# A Minibinder on a Helical Face of a YdaT Family Protein

Our target is a toxin YdaT family protein from Chromobacterium: MRVMNVDSHKSILRLLRDALEEWEHRDKATREVVADRIVSSYYASSATRQPRFEFKGYAGDETDMSRAMTTNAQRIWRWLDDQSKTANLLPSSFLPVILGALPMDLRLSCMTEWLRPLGLDVALVKTVDGDATHAALVAAAAKEAGEAVSAFSLLADGMSQPALMRAKVELEEGSAAFADAINHVSRLLERGK

Our starting design is a minibinder of 63 residues: MLEEIEGQLIALYQSLKFMYFSLRKFVRENGFEDYKEFQKYIEIFKEQLKIINELLKEVREMM

Backbone model:
């Protein structure tokens, strides 16, 4: 007799939560750190001149970044908790923000598992022109900015030589990501002349 | 295409501004004003913000 696997069609909310928890595990990061990466990516988005969502610590409303990160993490995880009978589920307009902040392999896995039962599959968009390429570099710079800010917050909680060295490495990676993005845009403008 | 490049430059500016001001705030609040390594990155980010503004001006003149 073969044991039948009970089909549990996970909601997109559960799949996102699973992806974020895998991100925590592989990076040895807390919920607070992962949430801060998402929030940093949100504020870095070029599409938002006036943000629809206000998270703690990004509008001058909270000076304790540890508390801000905790509050923001609680908000994001509540949004993804579709097993509670709450009215605070994820707004659909924030779905692309979480997906865009995820590492590409977790994003693919999440989308593939969600769409496959609908008869769809997911493939990476091929880079066929410079616009697609510079958009990826801009997104990478925004991600590095969020990681650098997170490193400052963690350093403020514990001043150690290893933590100081990590903050310096994150600053160098951030500056390099922006230099790469700036240089790419400069090259696009030169080709357009 | 120029509208897309302008949007991307605006996104870069906002992301870099966030990192720049966060670093300055961290330095001021935690007593790192004399720490040369952090001051180095403050100056790098300040220069990068200037360059993005110059690129934005160039793009807008081409439009």
């Amino acid at each position: 007799m073969r044991v039948m696997n009970v089909d549990s069609h996970k909601s997109i909310l559960r799949l996102l939560r699973d992806a974020l928890e895998e991100w925590e595990h592989r990076d040895k990061a807390t919920r607070e750190v992962v949430a801060d990466r998402i929030v940093s990516s949100y504020y870095a988005s070029s599409a938002t001149r006036q943000p629809r969502f206000e998270f703690k610590g990004y509008a001058g409303d909270e000076t304790d970044m540890s508390r801000a990160m905790t509050t923001n993490a609680q908000r994001i995880w509540r949004w993804l908790d579709d097993q509670s009978k709450t009215a605070n589920l994820l707004p659909s307009s924030f779905l692309p923000v979480i997906l865009g902040a995820l590492p590409m392999d977790l994003r693919l896995s999440c989308m593939t598992e969600w769409l496959r039962p609908l008869g769809l599959d997911v493939a990476l968009v091929k880079t066929v022109d410079g616009d697609a390429t510079h958009a990826a570099l801009v997104a990478a710079a925004a991600k590095e900015a969020g990681e650098a800010v997170s490193a400052f917050s963690l350093l403020a909680d514990g001043m150690s030589q290893p933590a100081l060295m990590r903050a310096k490495v994150e600053l160098e990676e951030g500056s390099a990501a922006f230099a790469d993005a700036i240089n790419h845009v400069s090259r696009l403008l030169e080709r357009g002349k | 295409m120029l509208e897309e490049i302008e949007g991307q430059l605006i996104a870069l500016y906002q992301s870099l501004k966030f990192m720049y001001f966060s670093l300055r705030k961290f330095v001021r609040e935690n007593g790192f004003e004399d720490y040369k390594e952090f001051q180095k990155y403050i100056e790098i980010f300040k220069e990068q913000l200037k360059i993005i503004n110059e690129l934005l001006k160039e793009v807008r003149e081409m439009m």

The site is mostly helical, running roughly from target Asp131 to Lys193, and is rich in alanine and larger nonpolar residues. The binder lays two helices and their connecting loop across it.

Every structure and binding effect here is computed rather than measured in a laboratory. Each mutant makes one change to the best design so far and is compared with that design.

## The central face and the loop end

We begin with binder leucine 23 to proline, in the first helix. The leucine rests against target Phe152 and Leu171. Here's my read on the prediction: probably a large loss in affinity. The mutant has no reliably modelled position on the target. Proline lacks the backbone NH that a helix uses for hydrogen bonding, so it may distort the helix while also removing nonpolar contact.

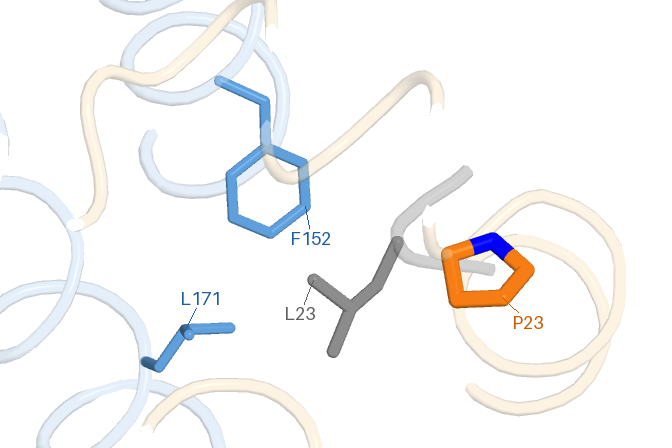
Leucine 23 to proline, overlaid on the earlier pose, with the old side chain gray, the new one orange, and target Phe152 and Leu171 blue. In every panel, a dashed line is a polar contact in that particular model; some don't hold up in repeat predictions, and the text doesn't count them.

Next is binder phenylalanine 18 to methionine. The ring touches target Tyr58 and Val149. This mutant's affinity is estimated to be close to that of the best design so far, and phenylalanine stays. Methionine meets target Ala145 and Val149, while binder Tyr35 loses contact with target Leu164. A flexible nonpolar chain can apparently substitute for the ring.

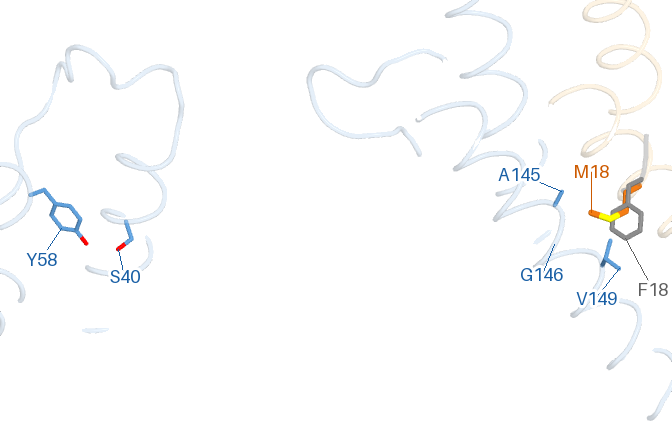
Phenylalanine 18 to methionine, near target Tyr58, Ala145 and Val149.

In the binder's second helix, take glutamine 48 to tryptophan. Glutamine hydrogen bonds to the backbone of target Ser175 and touches Ile182. On evaluation, this mutant is predicted to bind more weakly. Tryptophan spreads across target Ser175, Phe178, Ala179 and Ile182, but the hydrogen bond is gone, and binder Met19 leaves target Gly174. The wider coverage probably cannot repay those losses.

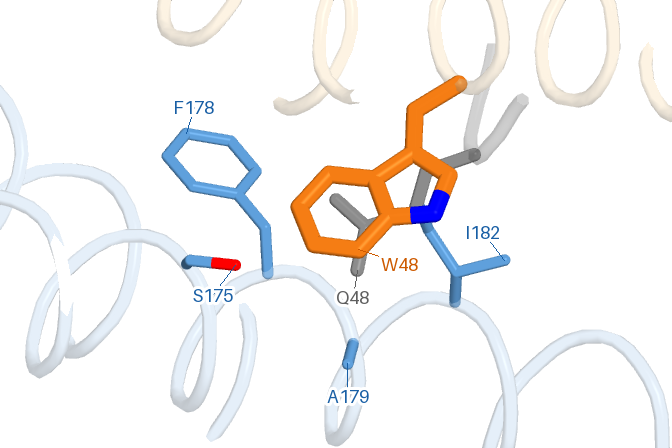
Glutamine 48 to tryptophan, beside target Ser175, Phe178, Ala179 and Ile182.

Now consider binder leucine 23 to glutamine, again replacing the side chain against target Phe152 and Leu171. Assessed for binding, the mutant is expected to hold the target far less strongly. No dependable arrangement of the complex emerges. Glutamine is comfortable in helices, so the simplest explanation covering both it and proline is that this spot needs leucine's nonpolar bulk.

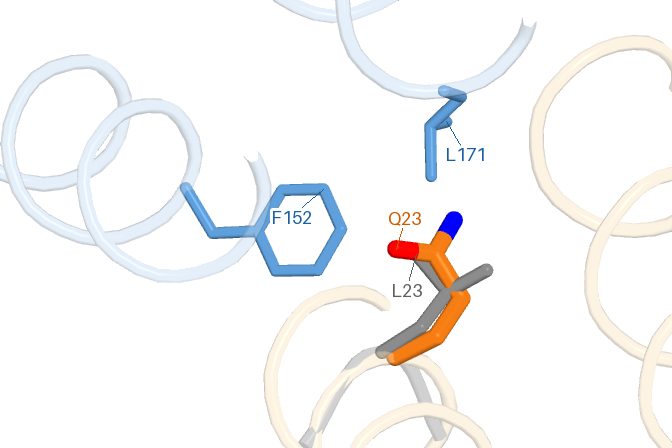
Leucine 23 to glutamine, overlaid on the earlier pose beside target Phe152 and Leu171.

Our next change is binder glutamate 37 to glutamine, early in the second helix, where glutamate lies against target Lys168. In the prediction, this mutant behaves as a severely compromised binder. Its placement on the target is uncertain. The shape hardly changes, which suggests that the negative charge matters near the lysine, although the starting structure shows no salt bridge there.

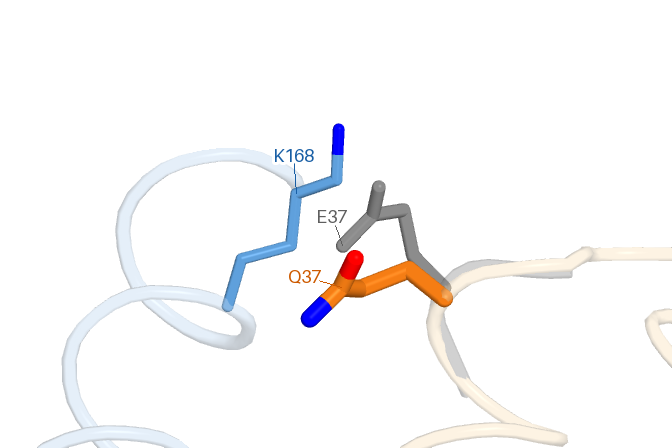
Glutamate 37 to glutamine, overlaid on the earlier pose beside target Lys168.

One turn along comes binder tyrosine 41 to leucine. Tyrosine covers target Leu171, Glu172 and Ser175. For this binder, the change is predicted to hinder binding. Leucine keeps the first two neighbours but loses Ser175. Binder Met19 now reaches target Leu171, and binder Glu37 sits near the similarly charged target Glu172. Reduced coverage and charge repulsion may both contribute.

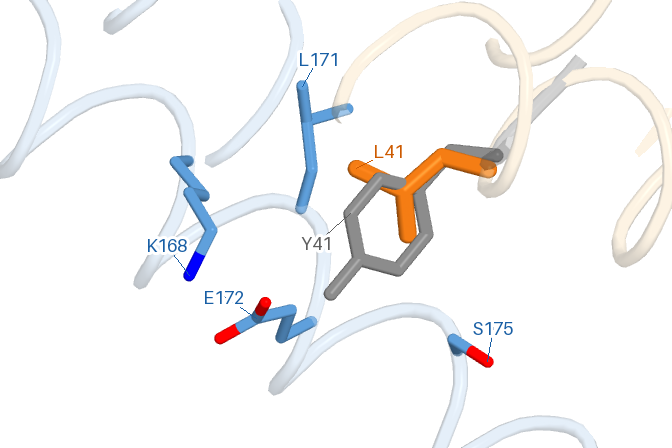
Tyrosine 41 to leucine, with target Lys168, Leu171, Glu172 and Ser175.

Back in the binder's first helix, we have phenylalanine 26 to tyrosine. The ring nestles among target Phe152, Leu155 and Ala156. My read on this one: probably a large drop in predicted affinity. Tyrosine keeps Phe152 and Leu155 but loses Ala156. Farther away, binder Gln8 gains a hydrogen bond to target His134, and binder Glu4 is no longer near target Asp131. Both shifts sound helpful, so I suspect the cost lies in fitting a hydroxyl into a nonpolar niche.

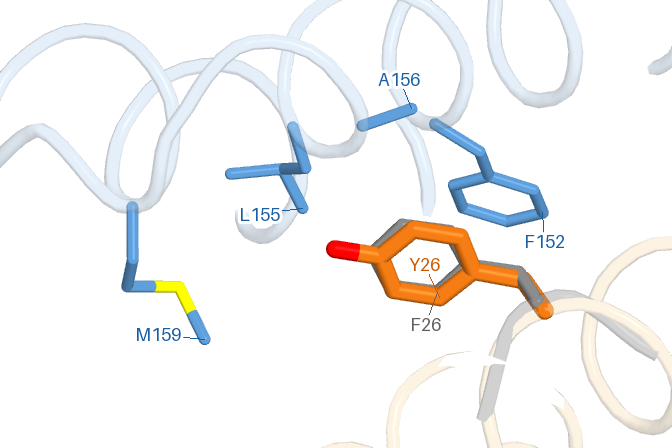
Phenylalanine 26 to tyrosine, among target Phe152, Leu155, Ala156 and Met159.

A turn earlier is binder serine 22 to leucine. Serine touches target Val149. The mutant's affinity is estimated to be far lower than that of the best design so far. Leucine still meets Val149, but binder Ser15 loses target Ala142 and binder Met19 loses target Gly174. The larger side chain may wedge the helices apart, at a cost that a new salt bridge from binder Glu37 to target Lys168 apparently cannot offset.

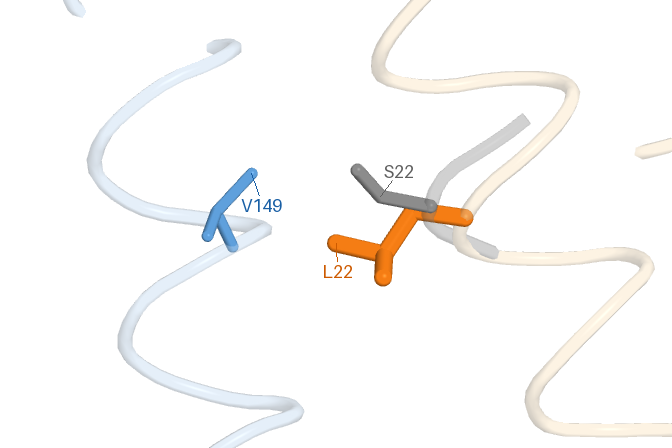
Serine 22 to leucine, opposite target Val149.

We return to the ring touching target Tyr58 and Val149, with binder phenylalanine 18 to asparagine. Once evaluated, this mutant is predicted to bind much more weakly. There is no trustworthy bound structure to inspect. Since methionine is tolerated here, the position probably needs a sizeable nonpolar surface, which short, polar asparagine cannot supply.

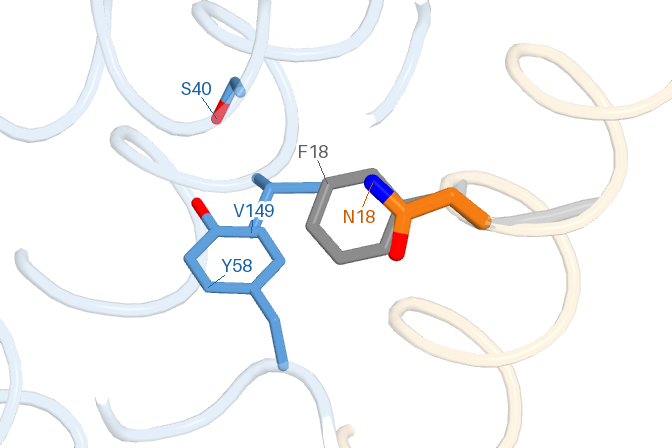
Phenylalanine 18 to asparagine, overlaid on the earlier pose near target Ser40, Tyr58 and Val149.

## The open end of the helix pair

Still working from the starting design, we take binder glutamate 58 to tryptophan, late in the second helix. Glutamate forms a salt bridge with target Lys193. When binding is assessed, the mutant is predicted to engage far less strongly. It cannot be placed on the target with any certainty. The lost charge pair, the bulky ring, or both could be responsible.

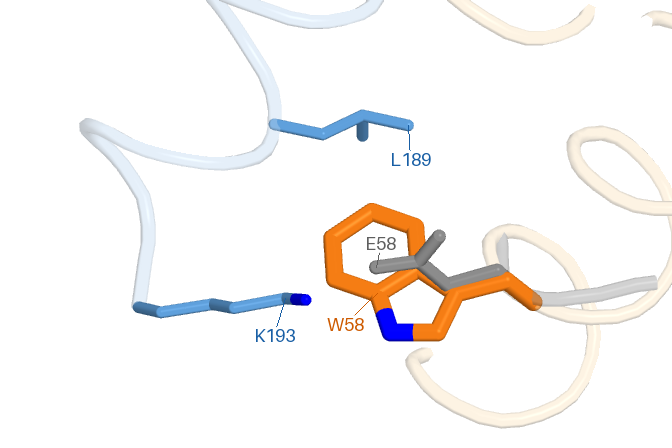
Glutamate 58 to tryptophan, overlaid on the earlier pose near target Leu189 and Lys193.

Next door is binder valine 59 to alanine. Valine leans on target Leu189. This mutant behaves as an improved binder in the prediction, and becomes the best design so far.

Alanine still touches Leu189, and contacts shift far along the interface. Binder Met19 trades target Ala148 for Val149, binder Phe26 gains target Ser153, and binder Leu23 loses target Leu171. Binder Glu58 also comes near the like charge of target Glu190. A smaller side chain may let the whole binder settle more comfortably, though these mixed shifts don't establish the cause.

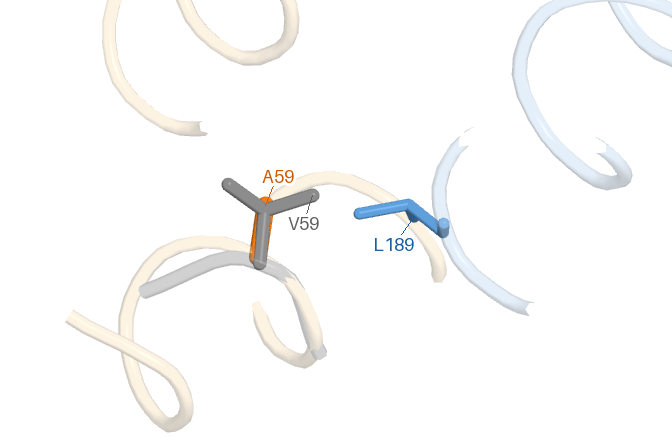
Valine 59 to alanine beside target Leu189, with the earlier binder overlaid on the new pose.

With Ala59 in place, consider binder glutamine 8 to tyrosine, in the first helix. Here glutamine hydrogen bonds to target His134 and lies against both it and Val138. For this binder, the change is predicted to help binding, and we carry it forward. Tyrosine covers target His134, Ala135 and Val138 and hydrogen bonds to the backbone of Asp131. It probably benefits from offering a broad ring while still supplying a polar group with a partner.

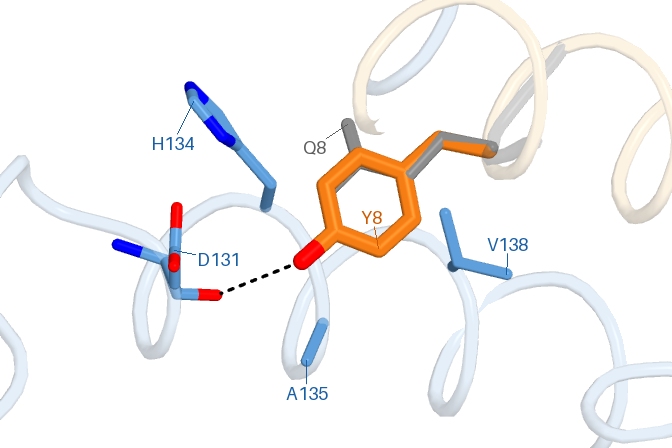
Glutamine 8 to tyrosine beside target Asp131, His134, Ala135 and Val138, with the earlier binder overlaid on the new pose.

Beside it, we have binder leucine 9 to methionine. Leucine contacts target Val185. Here's my read on the computed result: probably a loss in affinity, so leucine stays. Methionine still meets Val185, but binder Ile5 loses target Leu189, and binder Tyr8 loses its hydrogen bond to target Asp131. Leucine's branched shape may help hold those neighbours in position.

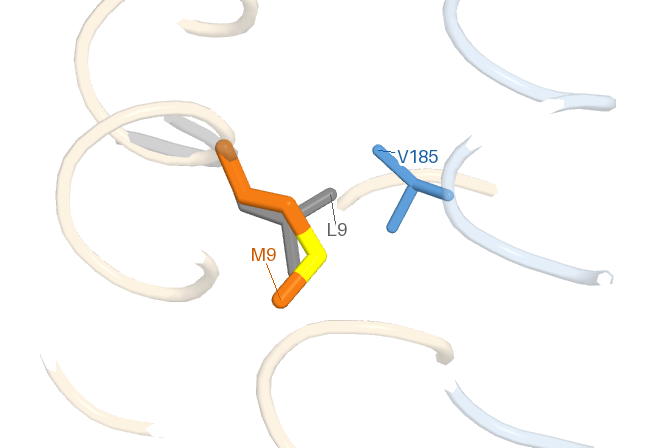
Leucine 9 to methionine, opposite target Val185.

## The loop and the margins

In the binder's loop, take tyrosine 35 to phenylalanine. Tyrosine rests on target Leu164. The estimated affinity is close to that of the best design so far, which remains unchanged. Phenylalanine makes the same contact, suggesting that the hydroxyl contributes little here.

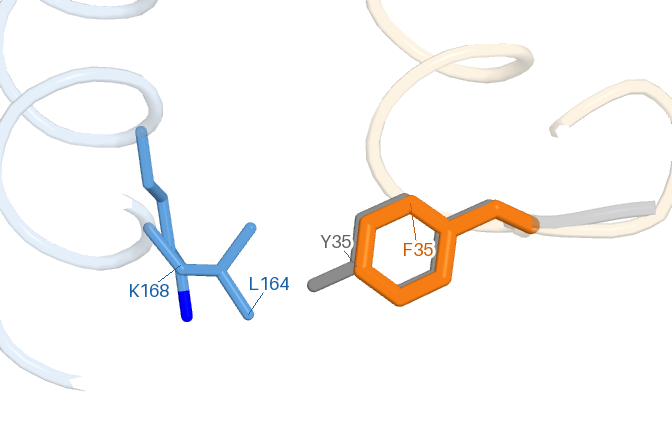
Tyrosine 35 to phenylalanine, near target Leu164 and Lys168.

Also in the loop is binder phenylalanine 32 to valine. The ring sits against target Met159. Evaluation predicts that this mutant binds far more weakly. Valine only grazes Met159, binder Phe26 loses target Ser153 and Ala156, and binder Met19 slips from target Val149 back to Ala148. The ring's reach probably steadies this whole end of the binder.

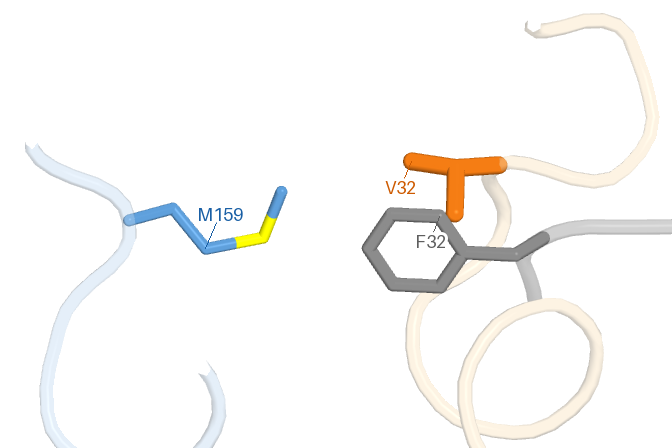
Phenylalanine 32 to valine, beside target Met159.

Now take binder glutamine 14 to serine, in the first helix. Glutamine has no consistent partner on the target. Assessed for binding, the mutant is expected to hold about as strongly as the best design so far, and glutamine stays. Serine finds no regular partner either, which likely explains the indifference.

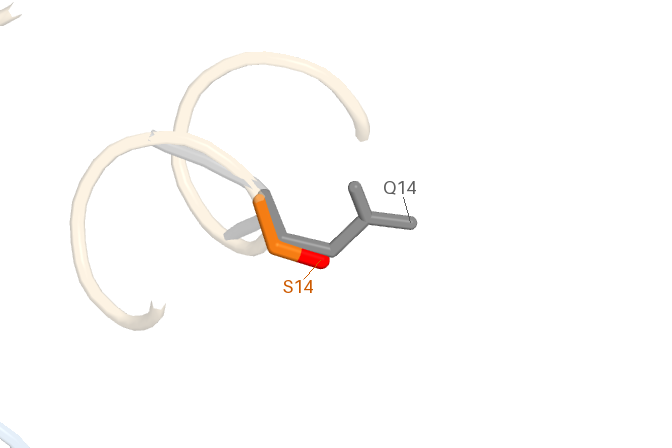
Glutamine 14 to serine, with the earlier binder overlaid on the new pose and no target residue close enough to draw.

Along the same helix is binder lysine 25 to isoleucine. Lysine makes no lasting contact with the target. As modelled, this mutant behaves as a roughly equivalent binder, and we keep lysine. Isoleucine also makes no stable contact, so its added nonpolar surface presumably goes unused.

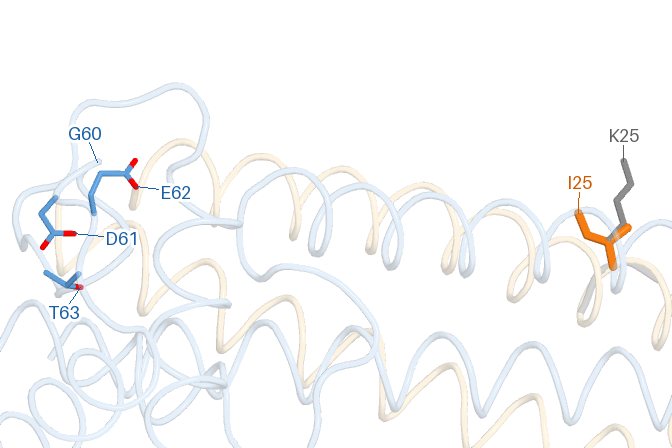
Lysine 25 to isoleucine, with target Gly60, Asp61, Glu62 and Thr63.

## The whole interface

The best design overall carries valine 59 to alanine and glutamine 8 to tyrosine. It is predicted to bind far better than the start, with a confidently modelled interface.

Here is its sequence: MLEEIEGYLIALYQSLKFMYFSLRKFVRENGFEDYKEFQKYIEIFKEQLKIINELLKEAREMM

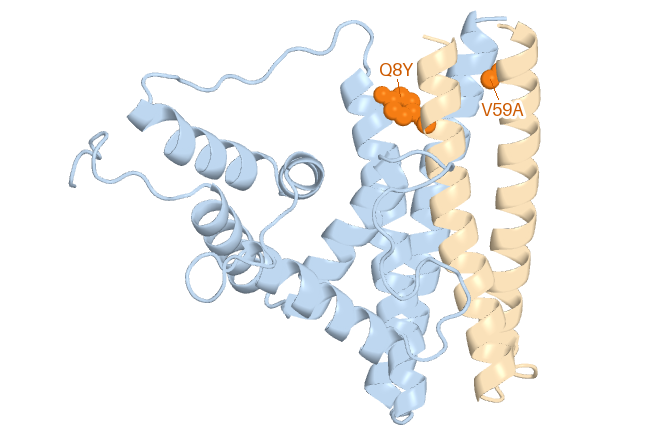
The whole complex, with the target pale blue, the binder pale orange, and binder Tyr8 and Ala59 as orange spheres.

So what does this target want? The predictions favor a long nonpolar face: binder Leu23 and Phe26 against target Phe152, phenylalanine or methionine at binder position 18 against target Val149, and broad rings at binder positions 32 and 41. Binder Leu12, Leu16, Met19, Phe38 and Phe45 also line that face, though no mutant tests them. Shape appears to matter too, with leucine preferred to methionine at binder position 9 and small side chains favored at 22 and 59.

Among the binder's polar contacts, the predictions favor Tyr8 and Gln48, which both hydrogen bond to the target's backbone, and retaining the glutamates at 37 and 58. They argue against proline or glutamine at 23, a short polar residue at 18, a hydroxyl on the ring at 26, added bulk at 22, and tryptophan at 48 or 58. Binder positions 14 and 25, and the hydroxyl at 35, appear to offer some freedom.